# Fitting a helical minibinder to a Sel1 repeat protein

A surface that mixes exposed hydrophobic side chains with charged ones poses a double problem. A binder must cover the nonpolar patches closely while leaving the neighboring charges either a partner or access to water. The target here, a Sel1 repeat protein from Dialister (possibly a single domain of it), offered such a surface, built from helices and the loops between them.

Target sequence: MGIRFYQGACRNDAKALAFFREADRLGHMKAGRWIGLLYANGKGVPRDFKKAASWYKKSADKGDITATWLLGELYEKGEGLSQSYEKTFSLYQRAAERTDIIGAPAMTRLGRLYEKGLGCPKDTAKAEELYQKAAEAGYEEAKADLARLHG

Starting minibinder, 93 residues: STEGMTPLELMDRLFRAMTSPDSHSEEATEIKQESLSAIAAFLDEQDDPELERLFLRAFKAALAVSDTPPDDPEYARRYARYERLLAEFNAAA

Structure prediction before any mutation:
Amino acid sequence: MGIRFYQGACRNDAKALAFFREADRLGHMKAGRWIGLLYANGKGVPRDFKKAASWYKKSADKGDITATWLLGELYEKGEGLSQSYEKTFSLYQRAAERTDIIGAPAMTRLGRLYEKGLGCPKDTAKAEELYQKAAEAGYEEAKADLARLHG
Amino acid sequence: STEGMTPLELMDRLFRAMTSPDSHSEEATEIKQESLSAIAAFLDEQDDPELERLFLRAFKAALAVSDTPPDDPEYARRYARYERLLAEFNAAA
């Protein structure tokens, strides 16, 4: 049996999805988030924000920090869900309880809500604090936001 | 692109995307989907249940590593298990 694998454009997206679904069924937290991302980005499946939201929520309920703020983004943009800054704020706040690099995208996004007063009273000092914490965790996007705020 | 990659190279590509700090990015998501789709096509073409079982074991071990913070005491053990199972899959492929 040769080990050579020349598929050219050959793909099996349905079977790939089935492998991710199997991993989710067995309790692997990230699998559900990854399935959600496939639907949100239309990778191997037609784009479907309602399905993305459902999969993100499943993973977020299991404690997946990234799925929690990804669900928040869908609420922020009204993609597959009715737009809601209140729900966005709550989800980013939950995810931002994690203060390392995993939580840094959420801290940054929460900071942007405070800066604009979206879903919360405007609080530029709190925004700066969140950007600083995310930047200290190594999150480059937060460094840009902090620099802009100080501008 | 997955063109011309061996199953070992595809698994390594998939694993790196799964364990990347930017695993949620559109780029990492595409890499994971493309790599797994190519592996799935390879497995379907081989039509060998034992080879698929070996892949699933290696894939599940990769998931366990991706779910483990690098500073977790279990990280090294889970990584070693992934490497062993990957080697078993590669030897059979």

All structures and binding changes described here came from computational modelling, not from measurement. Each variant was made from, and compared with, the best design up to that point, called the template.

## Acidic residues on helices 2 and 3

The first variant changed D to K at position 67, in binder helix 3, where the aspartate had only grazed target H28, M29 and K30. The replacement was predicted to be strongly deleterious, and the variant could not be placed reliably on the target. Reversing the charge beside target K30 probably introduced repulsion, which can matter even without close packing.

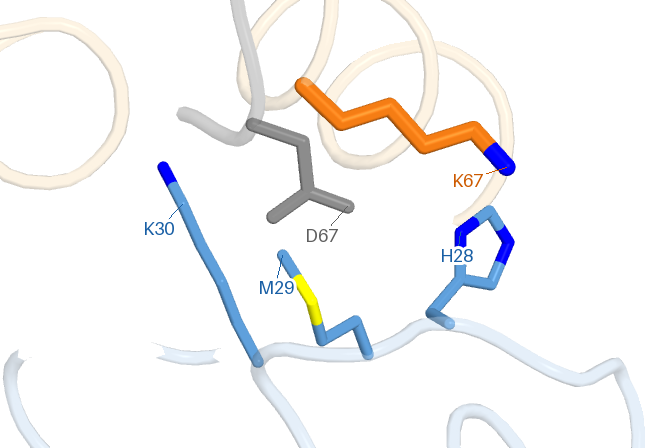
D to K at position 67 near target H28, M29 and K30, with the old side chain gray, the new one orange and target residues blue. Here and below, any dashes link polar atoms that lie close in one sampled model; the text counts only contacts that most of the models share.

In helix 2, binder E26 lay against target K43 and formed a salt bridge with it. Changing E to R at position 26 was expected to give a much weaker binder. No dependable complex emerged, plausibly because a pair of opposite charges had become a pair of positive ones.

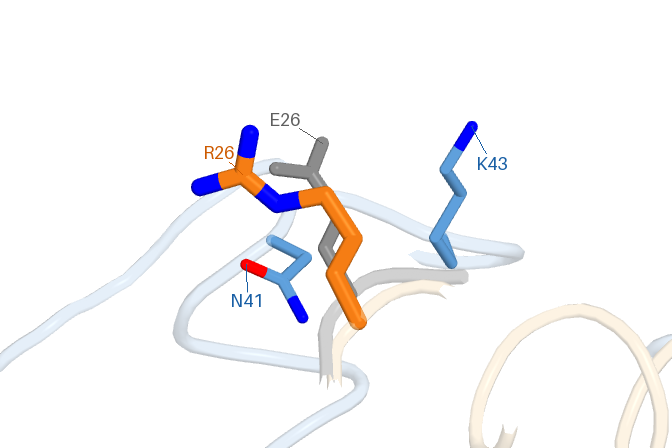
E to R at position 26, with target N41 and K43.

Farther along that helix, E to Q at position 45 altered a residue with no consistent target contact. This was expected to hurt badly, and the binding geometry became uncertain. The contacts did not explain the result.

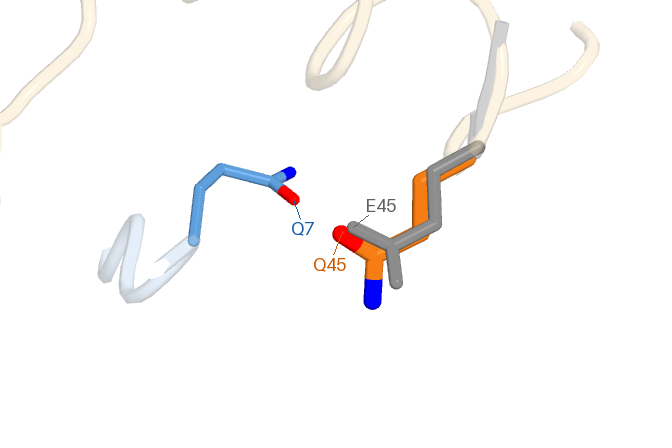
E to Q at position 45, overlaid on the template's pose, with target Q7.

## Contacts with the target's N-terminal segment

The next variant combined L to R at position 10 with E to D at position 34. Binder L10, in helix 1, had rested on target F5, while E34, in helix 2, had brushed target R11. The pair was predicted to be highly deleterious and yielded no trustworthy pose. Putting a charge at a nonpolar contact or shortening an acid's reach could each have been costly, but their effects could not be separated.

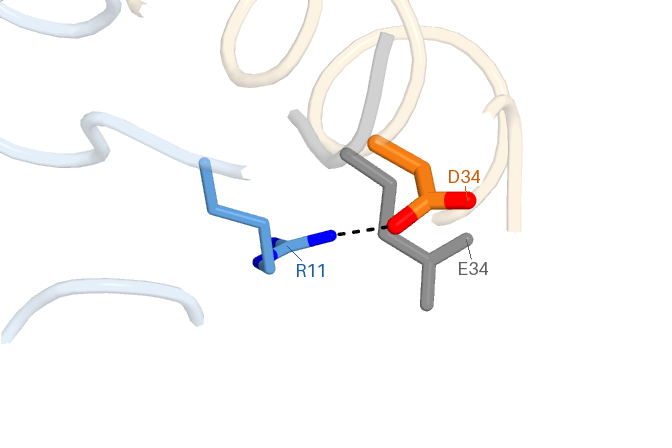
E to D at position 34, with target R11.

Another pairing was E to K at position 3, a loop residue in slight contact with target G8, and L to A at position 10, the residue against target F5. A far weaker binder was expected, again without a settled position on the target. Both variants at position 10 had given up leucine's nonpolar bulk, which suggested a role for it, although neither tested that loss alone.

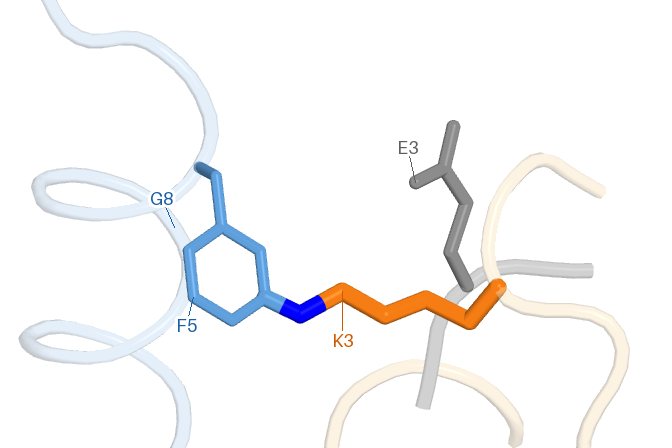
E to K at position 3, with target F5 and G8.

Two replacements in helix 2 followed: A to V at position 41 and Q to F at position 46. Binder A41 had fitted against target C10 and R11, and Q46 had scarcely reached target M1. Together they were expected to hurt severely, and the model found no convincing arrangement. Branched valine may have crowded a spot suited to alanine, and it also favors helices less, but the phenylalanine could equally have been responsible.

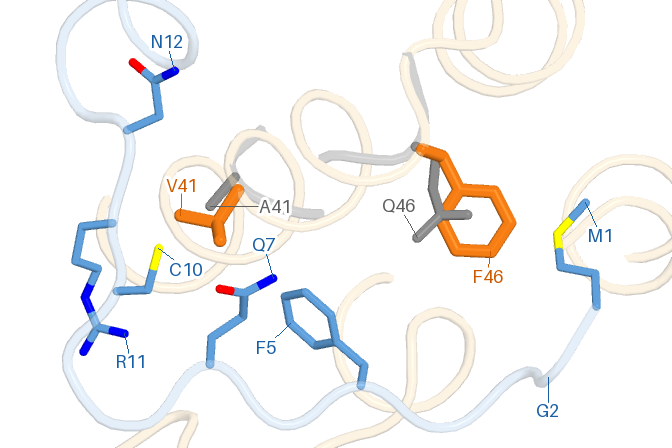
A to V at position 41 and Q to F at position 46, overlaid on the template's pose, with target residues including M1, F5, C10 and R11.

## Around the target's lysines and aromatic rings

Binder E52, in helix 3, made a salt bridge to target K15. With E to S at position 52, the prediction was strongly deleterious, and the complex was poorly defined. Serine, short and uncharged, presumably could not stand in as the lysine's partner.

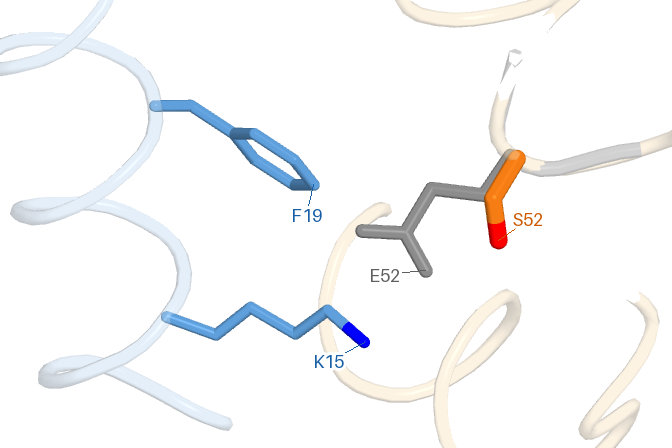
E to S at position 52, overlaid on the template's pose, with target K15 and F19.

One variant joined P to N at position 7 with S to R at position 23. Binder P7, in helix 1, had touched target F5, and the loop residue S23 had hydrogen-bonded to target W34. This design was expected to be a much weaker binder, and its placement was unreliable. A lost nonpolar contact, a bulky cation in place of a small hydroxyl, or both might have accounted for it.

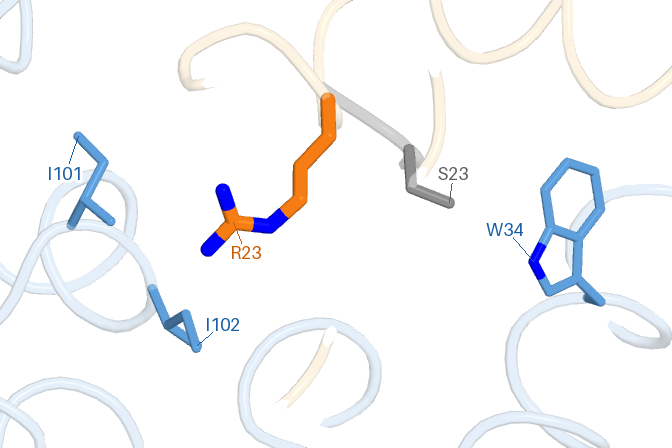
S to R at position 23, with target W34, I101 and I102.

Like E26, binder E30 in helix 2 packed against target K43 and paired with its charge. The replacement of E to Q at position 30 was predicted to be very deleterious, leaving no credible pose. Because glutamine keeps nearly the same size and shape, the negative charge was probably what mattered.

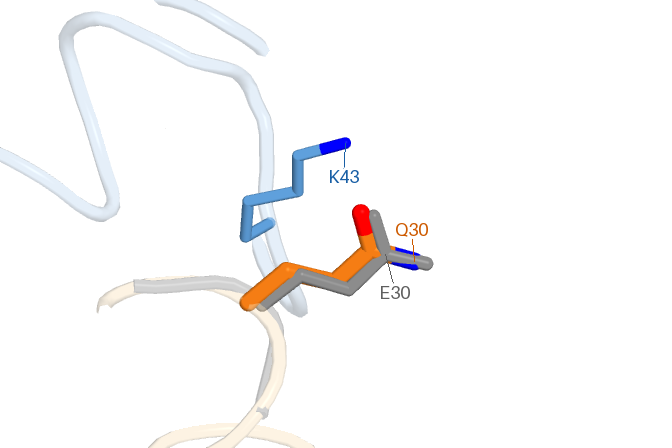
E to Q at position 30, overlaid on the template's pose, with target K43.

In helix 3, binder L63 nestled among target A23, H28 and W34. Changing L to R at position 63 was expected to hurt greatly, and no firm binding mode was found. A long, charged side chain likely suited this largely nonpolar recess poorly, especially with target K30 nearby.

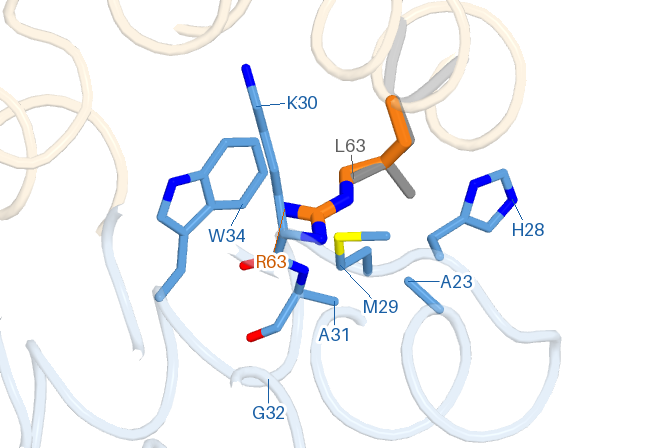
L to R at position 63, overlaid on the template's pose, with target residues including A23, H28, K30 and W34.

Binder F42, in helix 2, leaned on target F5. The change of F to M at position 42 preserved nonpolar character but removed the ring. It was predicted to be strongly deleterious, and the pose became doubtful. Flexible methionine may have been a poor substitute for a rigid, flat surface.

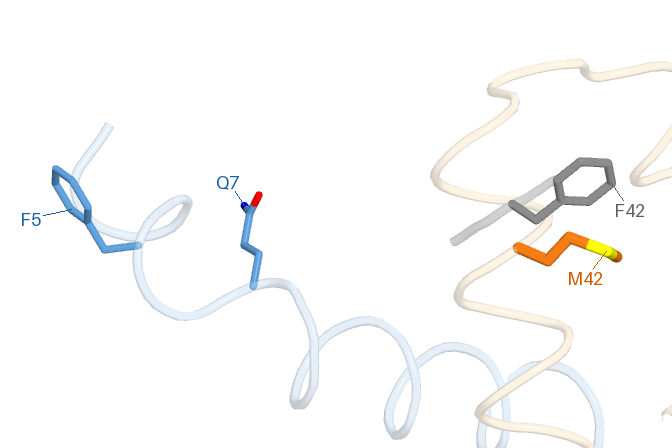
F to M at position 42, with target F5 and Q7.

At the same contact with target F5, F to Y at position 42 kept the ring and added a hydroxyl. The result was expected to be a far weaker binder. The tyrosine made no lasting contact with the target, so an aromatic ring alone was not enough. Taken with methionine, this suggested a need for phenylalanine's particular shape and lack of polarity, perhaps partly for the binder's own packing. The starting design remained the template.

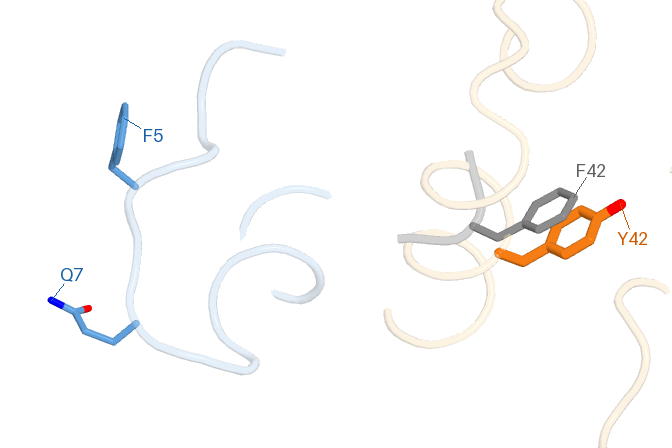
F to Y at position 42, with target F5 and Q7.

## Along helix 2 and the loop before it

Binder Q33 hydrogen-bonded to target D13 and lay against target L38, K43 and G44. Replacing it, Q to F at position 33, was predicted to be beneficial, and this variant became the template. The phenylalanine gave up the hydrogen bond but packed against D13, kept the other contacts and also reached target A16. Filling this partly nonpolar hollow apparently outweighed the loss of a polar interaction.

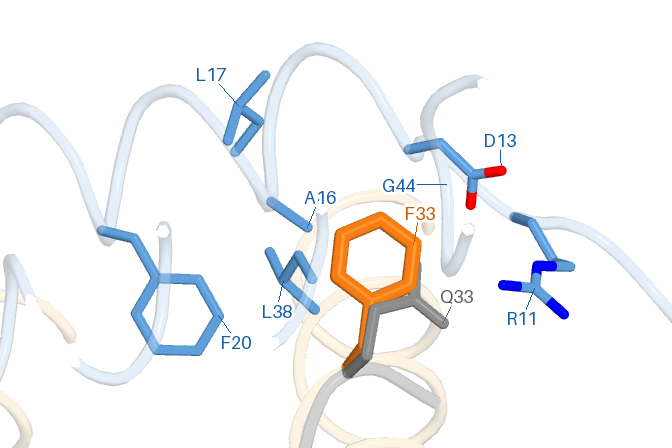
Q to F at position 33, with target residues including D13, A16, F20, L38 and G44.

In the loop before helix 2, binder H24 rested on target T66 and W69. The change of H to W at position 24 was expected to help, and it was carried forward alongside F33. Tryptophan touched the same two target residues, so any gain probably came from covering them with a larger, more hydrophobic ring.

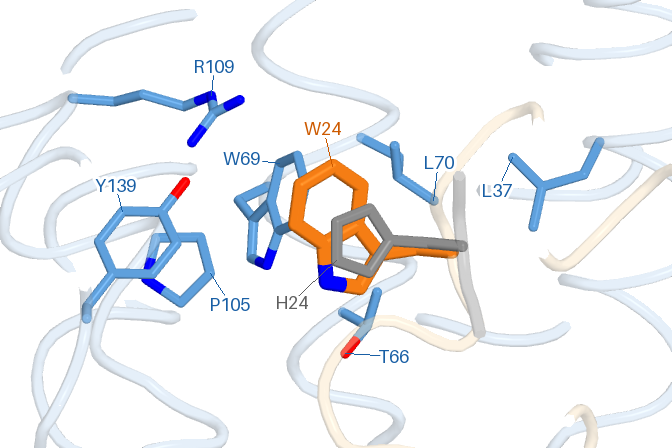
H to W at position 24, with target residues including L37, T66, W69 and P105.

Next came S to P at position 25 together with K to A at position 32, both in helix 2. Binder S25 had no regular target contact, whereas K32 lay on target W34. The variant was expected to be a stronger binder and became the new template. P25 now packed against target T66 and W69, and A32 just reached target F20. Binder S23 gained contacts with target I101 and Y139, and binder M18 gained a backbone hydrogen bond with target K30. Meanwhile, binder W24 lost its contacts with T66 and W69, and binder E26 lost one with target N41.

Proline is often well accommodated at the start of a helix and may have reshaped the adjoining loop. Removing the lysine may also have relieved crowding near target W34. Neither replacement could be credited on its own.

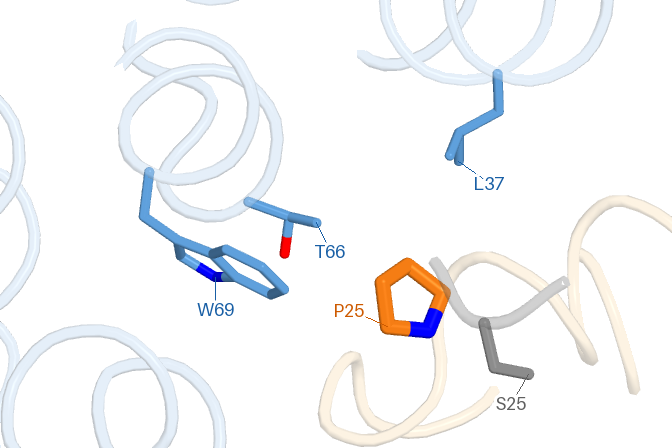
S to P at position 25, with target L37, T66 and W69.

On this template, E to L at position 45 replaced a glutamate that still had no steady partner on the target. The change was predicted to be neutral and was not kept. Leucine only skimmed target C10, apparently too little to matter. Since it also removed the charge, charge loss alone was an unconvincing explanation for the earlier glutamine result, although the templates differed.

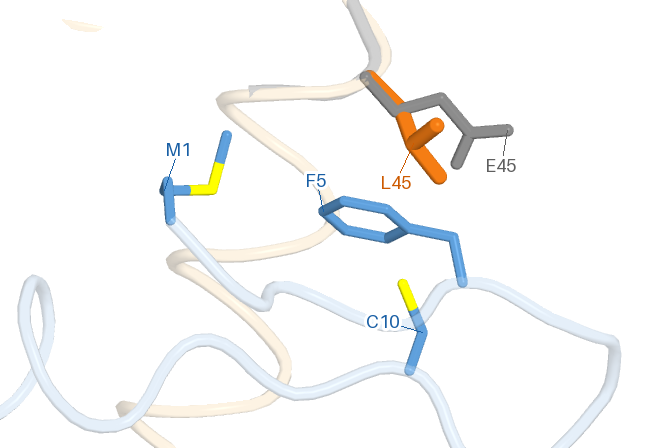
E to L at position 45, with target M1, F5 and C10.

## The assembled interface

The best design carried four replacements: H to W at position 24, S to P at position 25, K to A at position 32 and Q to F at position 33. It was expected to be a much stronger binder than the starting design, and its interface was modelled with confidence.

Final sequence: STEGMTPLELMDRLFRAMTSPDSWPEEATEIAFESLSAIAAFLDEQDDPELERLFLRAFKAALAVSDTPPDDPEYARRYARYERLLAEFNAAA

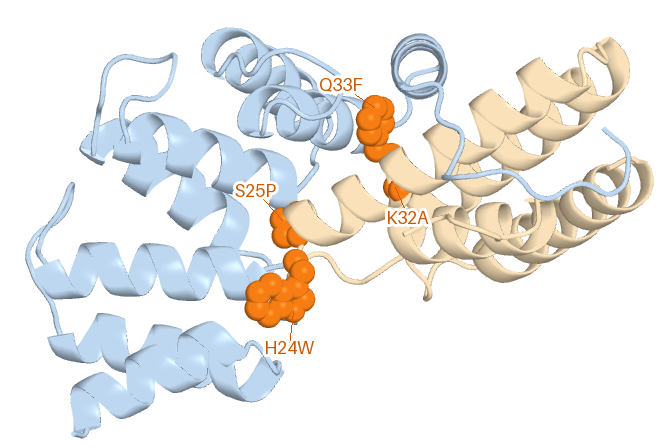
The whole final complex, with the target pale blue, the binder pale orange and side chains that differ from the start as orange spheres.

The predictions favored a continuous nonpolar center. Binder F33 filled the hollow by target A16, F20 and L38, while L63, M18 and T29 covered target W34. Binder L36, L43, F55, L56 and F59 surrounded target F19, though none of these five was varied. A nonpolar ring appeared to suit target T66 and W69, supplied first by W24 and then by P25.

Around that center, the predictions favored acids facing the target's lysines: binder E30 at K43, E52 and the untested D44 at K15, and D67 near K30. Binder E26 and F42 also appeared worth keeping, although their starting contacts were not among those of the final interface. The changes to avoid were neutralizing or reversing those acids, putting a charge in place of L63, and assuming that a similar side chain could substitute for F42.